# Fitting a nanobody to the helices of a stress-response A/B barrel protein

The target, a stress-response A/B barrel domain-containing protein from leotiomyceta fungi, offers a mostly helical site where lysines and a glutamate lie among threonines and nonpolar side chains. A binder must cover the greasy parts while leaving the charged groups with partners or access to water.

Target sequence: MAPITRVTMIKLREEDIDMALKGFETFAKTQTKEGKPYILSMEAGPARGSVRDQGYTFVTKSVFTCVDDQKFYEDKCPAHQEYKTFLKENTSGVSGLISVNFEPSCSFSI

Starting nanobody: QVQLQESGGGLVQPGGSLRLSCAASGTTFKFPARGWYRQAPGKERELVASILSLGSTNYAESVEGRFTISRDNVKNTLYLQMNSLKPEDTAMYYCRDYFDDSWGQGTQVTVSS

This is the structural model for those sequences.
Amino acid sequence: MAPITRVTMIKLREEDIDMALKGFETFAKTQTKEGKPYILSMEAGPARGSVRDQGYTFVTKSVFTCVDDQKFYEDKCPAHQEYKTFLKENTSGVSGLISVNFEPSCSFSI
Amino acid sequence: QVQLQESGGGLVQPGGSLRLSCAASGTTFKFPARGWYRQAPGKERELVASILSLGSTNYAESVEGRFTISRDNVKNTLYLQMNSLKPEDTAMYYCRDYFDDSWGQGTQVTVSS
């Protein structure tokens, strides 16, 4: 099964980014499927800003072993649902969100 | 910073029961996600059970069906009901608050005949 990478970009106020990071850290510590952690890697951070960022200020990246795990993440993962609720309750709101899933077809590193 | 204090550990025979408590103070959330972990001598600390803010629970395979995590949000107290205890459940048991990444000092559970 090919790994799936998910990138999510979120429009948050600058003052909410630290709280969003703390919530994401809690999410990373609590994510499970059938009693076990299942997300291969999780990263998040503030956007560095550019003329093409379209106002997105916060970015997450998650890697899944397979498409079934990515679907579990979207549909059933309790920690993911907790994180969405956390953002709604502990920030002034999410004014934009884009999520993209893909299988890496090319990978390079130095 | 949240402060956590475990209690309720002790010595029990195989097949017996214990109930652990974890009292919290200084919390920043009304329904914080928390968990119980355990560590036997010479082993890594392992997850036993967790309960998330919205009430979802998760259990290690080795304890599922025997242990129950619960909480009293008025008392800000986390519980672990441990039934059908086995010698391999012998460990120091710790309470964890995930948001603050804080740990209690632990309570010893010893299961021996």

All structures and binding changes here are computed from predicted interfaces, and none is measured. Residues are numbered sequentially along each chain, without an antibody numbering scheme. Each variant is made from the baseline, the best design so far, and compared with it.

## The tip of CDR2

With histidine in place of the binder's Gly55, computed binding drops sharply. The glycine has no steady target contact, yet the variant cannot be placed reliably on the target. The loop may need glycine's backbone freedom or small size.

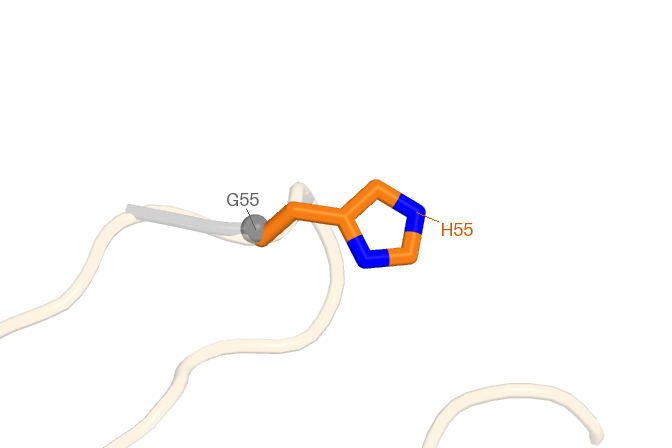
Histidine in place of Gly55, old side chain gray and new orange, with no target residue near enough to draw in the blue used for the target. Each close-up shows one of several predicted models, with close polar atoms joined by dashes; the text goes by what most predictions agree on, which may be fewer bonds.

Arginine in place of the binder's Ser53 leaves predicted binding about the same. The backbone hydrogen bond to target Glu82 stays, serine's additional hydrogen bond to it gives way to a salt bridge with target Glu89, and binder Phe29 gains contact with target Met19. The gains and the loss may cancel, and the baseline keeps serine.

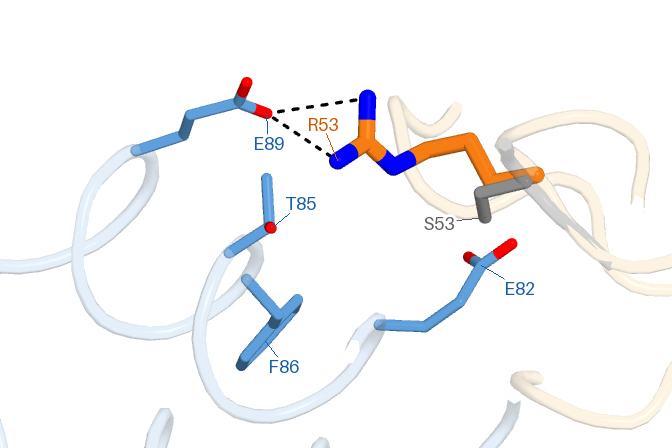
Arginine in place of Ser53, with target Glu82, Thr85, Phe86 and Glu89.

## The aromatic residues of CDR3

Phenylalanine in place of the binder's Tyr98 makes the modelled interaction stronger. Tyrosine rests against target Lys29 and Thr30, while phenylalanine stays on Thr30 and hydrogen-bonds to Lys29 through its backbone. Dropping the hydroxyl plausibly spares a polar group the cost of leaving water. Phe98 enters the baseline.

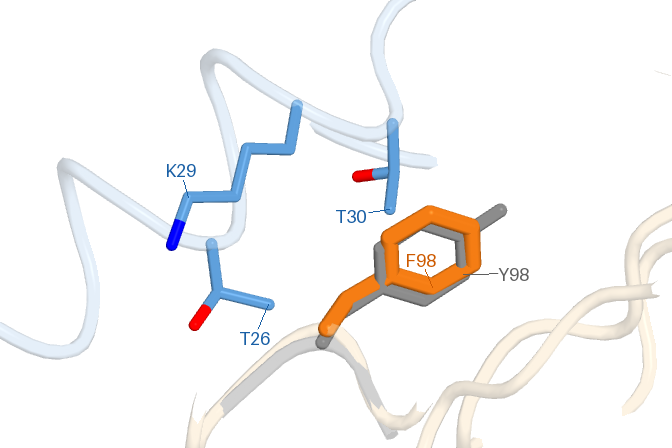
Phenylalanine in place of Tyr98, with target Thr26, Lys29 and Thr30.

Serine in place of the binder's Phe98 is predicted to diminish binding greatly. No dependable arrangement of the complex emerges, perhaps because a small polar side chain cannot cover target Thr30 as the ring does.

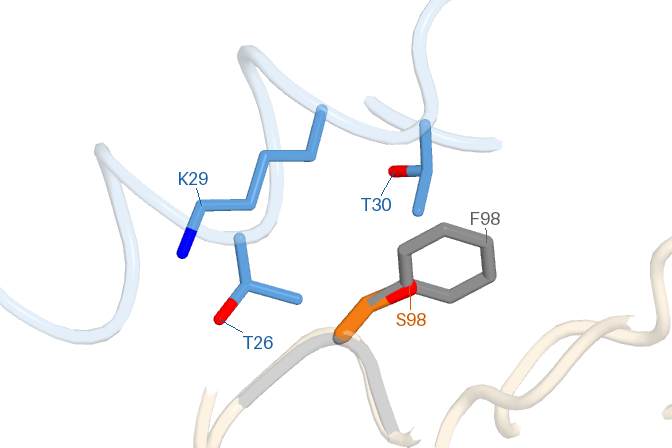
Serine in place of Phe98, laid onto the baseline's pose, with target Thr26, Lys29 and Thr30.

Leucine in place of the same Phe98 is also computed to be highly unfavorable, again with an uncertain binding mode. Leucine is nonpolar, so the ring's size or flat shape seems to matter as well as its greasiness.

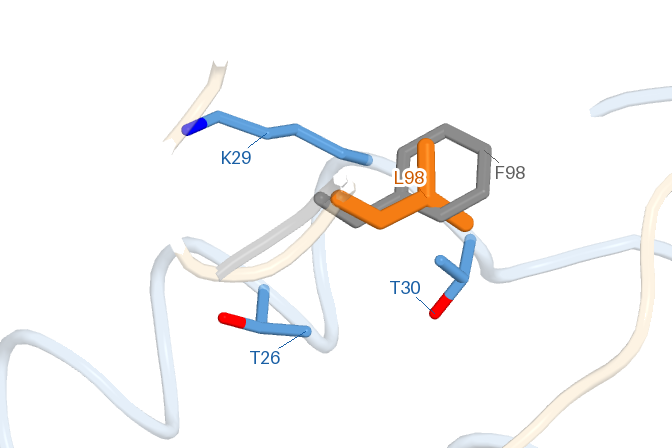
Leucine in place of Phe98, laid onto the baseline's pose, with target Thr26, Lys29 and Thr30.

With glutamate in place of the binder's Phe99, the modelled interaction gets much weaker. The ring lies against target Met19, Lys22 and Phe86, and its backbone hydrogen-bonds to Lys22, whereas the variant has no trustworthy placement. A carboxylate probably suits this largely nonpolar patch poorly, despite the lysine. Phe99 stays.

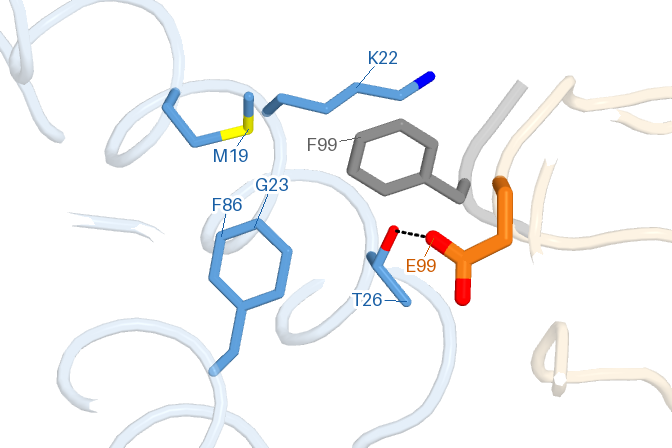
Glutamate in place of Phe99, with target Met19, Lys22, Gly23, Thr26 and Phe86.

## The flanks of CDR2

Isoleucine in place of the binder's Leu52 lowers computed binding. Leucine touches target Thr30, Pro78, Ala79 and Glu82, and isoleucine loses Ala79. Binder Asn58 also loses its hydrogen bond to the backbone of target Gly35, although binder Phe29 gains contact with target Met19. Branching closer to the backbone may fit this spot less well, and leucine remains.

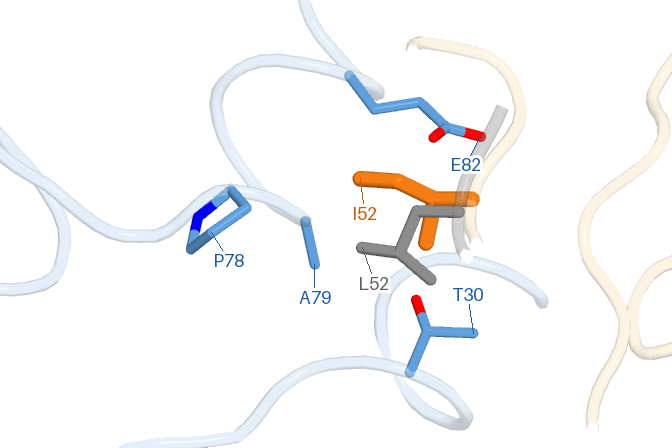
Isoleucine in place of Leu52, with target Thr30, Pro78, Ala79 and Glu82.

Glutamate in place of the binder's Ser56 is computed to be unfavorable and is not kept. Both side chains rest on target Pro78, but the bond from binder Asn58 to target Gly35 again disappears. The added charge finds no partner and may be costly beside a nonpolar proline.

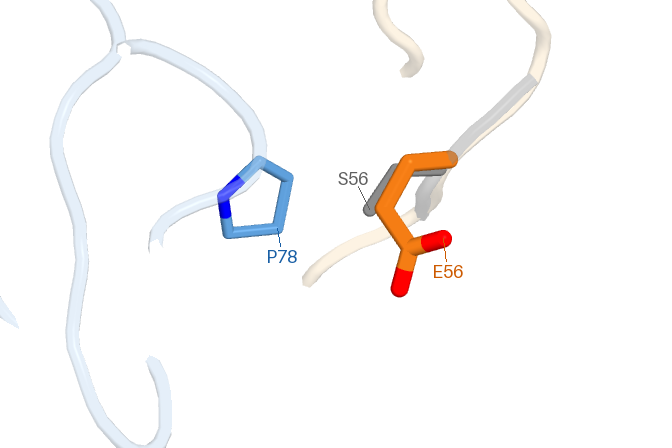
Glutamate in place of Ser56, with target Pro78.

## Around target Thr26, Thr30 and Thr32

Proline in place of the binder's Ala33, in CDR1, is predicted to boost binding. Alanine has no steady contact, whereas proline sits against target Thr26. Binder Ser53 loses its additional hydrogen bond to target Glu82, and binder Ser56 leaves target Pro78. The new packing, and possibly a stiffer loop, appear to outweigh those losses. Pro33 joins the baseline.

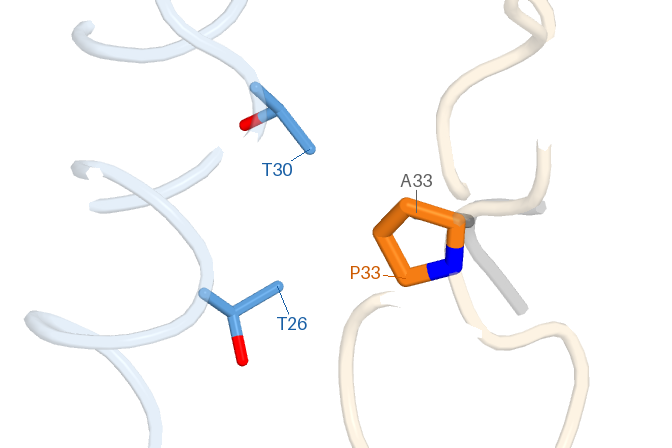
Proline in place of Ala33, with target Thr26 and Thr30.

On this baseline, leucine in place of the binder's Phe98 again sends computed binding far down. This time contacts can be read: leucine touches target Thr30 and makes a backbone hydrogen bond to target Lys29, but neither it nor binder Asp101 now packs against that lysine. The ring may support packing that a hydrogen bond cannot replace.

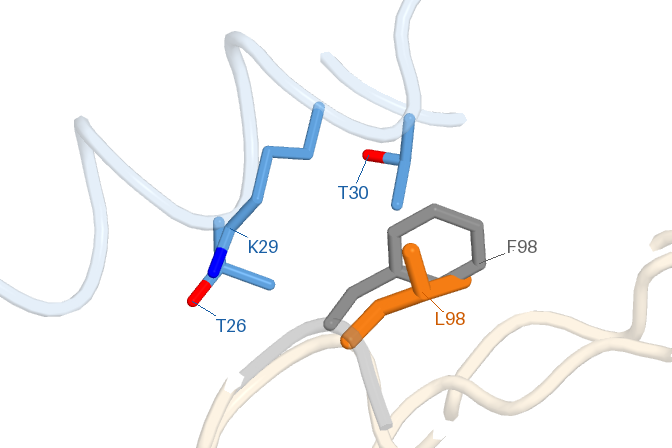
Leucine in place of Phe98 in the Pro33 design, with target Thr26, Lys29 and Thr30.

With serine in place of the binder's Asn58, in CDR2, the modelled interaction gets stronger. Asparagine packs against target Thr32 and hydrogen-bonds to both it and the backbone of target Gly35. Serine keeps only the hydrogen bond to Thr32, so the contacts do not explain the gain. Ser58 is carried forward.

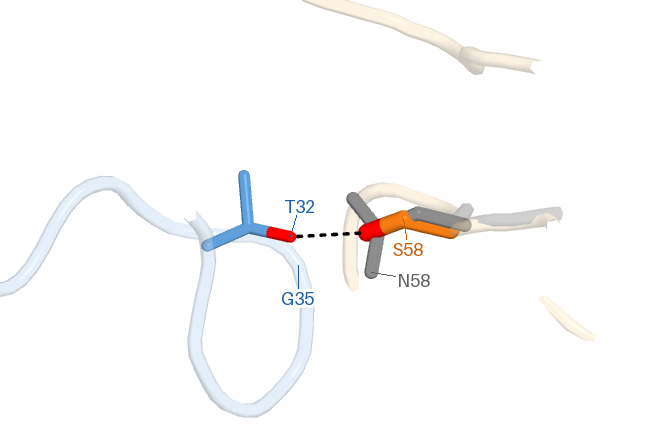
Serine in place of Asn58, with target Thr32 and Gly35.

Alanine in place of the binder's Phe98 is predicted to diminish binding severely. Where the ring lies against target Lys29 and Thr30, the methyl group only grazes them and Thr26. Binder Pro33 gains contact with Thr30, apparently too little to replace the ring, which stays.

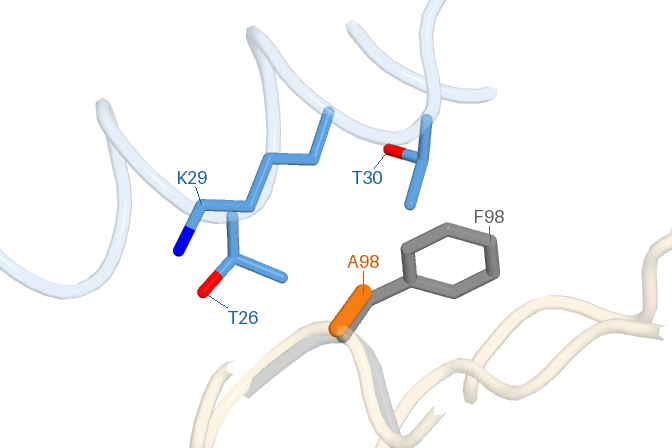
Alanine in place of Phe98, with target Thr26, Lys29 and Thr30.

## Around target Glu82

Leucine in place of the binder's Ser53 makes the modelled interaction far weaker. Both residues form the backbone hydrogen bond to target Glu82, so the contacts offer no explanation. Since arginine was tolerated on an earlier baseline, polarity may matter more here than size.

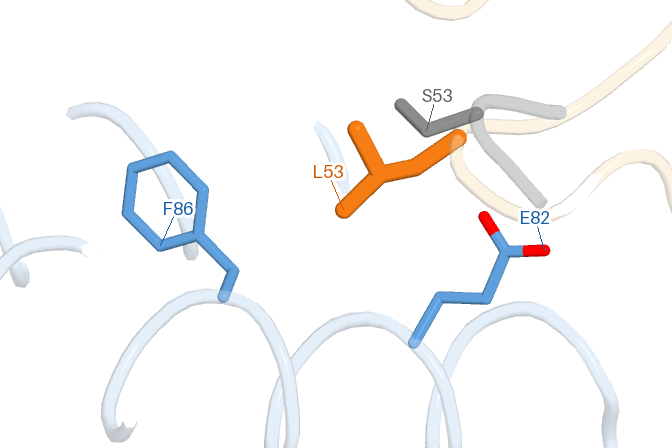
Leucine in place of Ser53, with target Glu82 and Phe86.

Glutamine in place of the binder's Leu54 leaves computed binding essentially unchanged. It keeps leucine's backbone hydrogen bond and packing with target Glu82 but loses contact with target Thr85, which therefore seems dispensable. The baseline retains leucine.

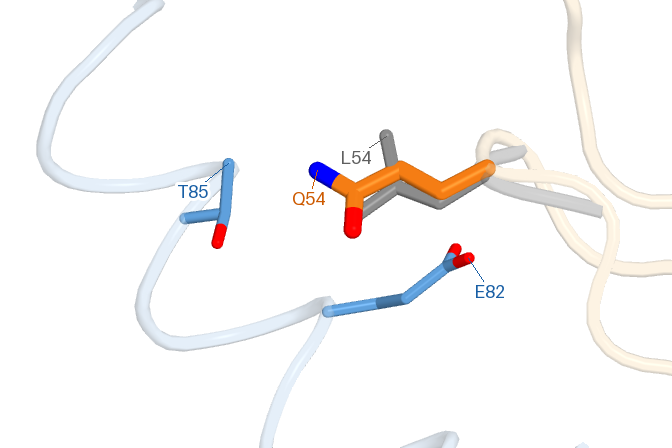
Glutamine in place of Leu54, with target Glu82 and Thr85.

With aspartate in place of that Leu54, computed binding goes down. Leucine's hydrogen bond and packing vanish, and a negative charge now sits close to target Glu82. Binder Ser53 regains a hydrogen bond to Glu82, but repulsion and the lost contacts probably count for more. Leucine stays.

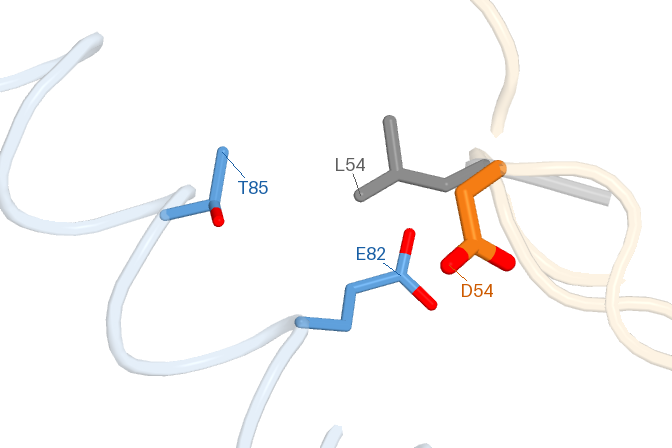
Aspartate in place of Leu54, with target Glu82 and Thr85.

## Around target Lys29

Leucine in place of the binder's Asp101, in CDR3, is computed to be strongly unfavorable. Aspartate lies against target Lys29 and forms a salt bridge with it, while the variant has no reliable binding mode. The acid may be especially useful because the binder's positive Arg96 is also close to that lysine. Asp101 is retained.

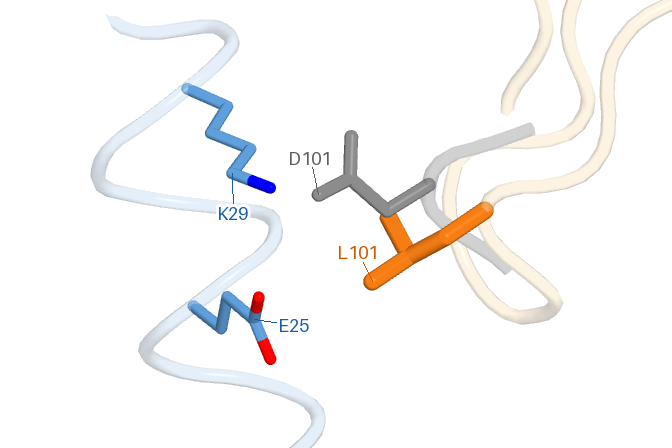
Leucine in place of Asp101, with target Glu25 and Lys29.

## What this target wants from a binder

The best design carries proline in place of Ala33, serine in place of Asn58 and phenylalanine in place of Tyr98. Its predicted binding is much stronger than the starting nanobody's, and its interface is modelled with confidence.

Final nanobody: QVQLQESGGGLVQPGGSLRLSCAASGTTFKFPPRGWYRQAPGKERELVASILSLGSTSYAESVEGRFTISRDNVKNTLYLQMNSLKPEDTAMYYCRDFFDDSWGQGTQVTVSS

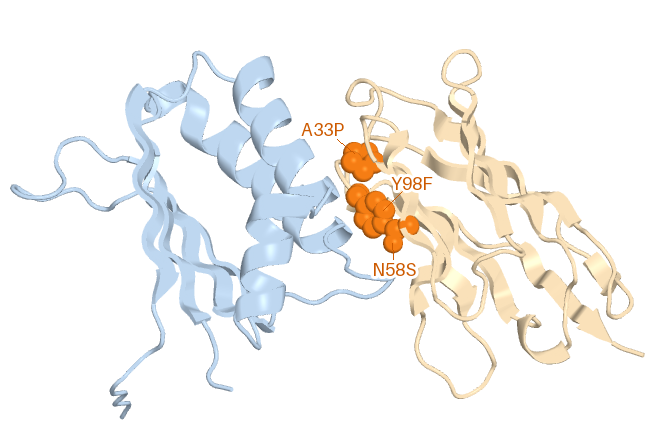
The whole final complex, target pale blue and binder pale orange, with side chains that differ from the start as orange spheres.

In CDR3, the predictions favor phenylalanine at position 98 against target Lys29 and Thr30, phenylalanine at 99 against target Lys22 and Phe86, and aspartate at 101 paired with Lys29. In CDR1, they favor proline at 33 against target Thr26.

In CDR2, they favor leucine at 52, glycine at 55 and serine at 58, the last hydrogen-bonded to target Thr32. Binder positions 53 and 54 hold target Glu82 through their backbones, with a polar side chain preferred at 53 and an uncharged one, leucine or glutamine, at 54.

The predictions argue against small or aliphatic residues at binder position 98, acids at 54, 56 or 99, isoleucine at 52, leucine at 53 or 101, and histidine at 55.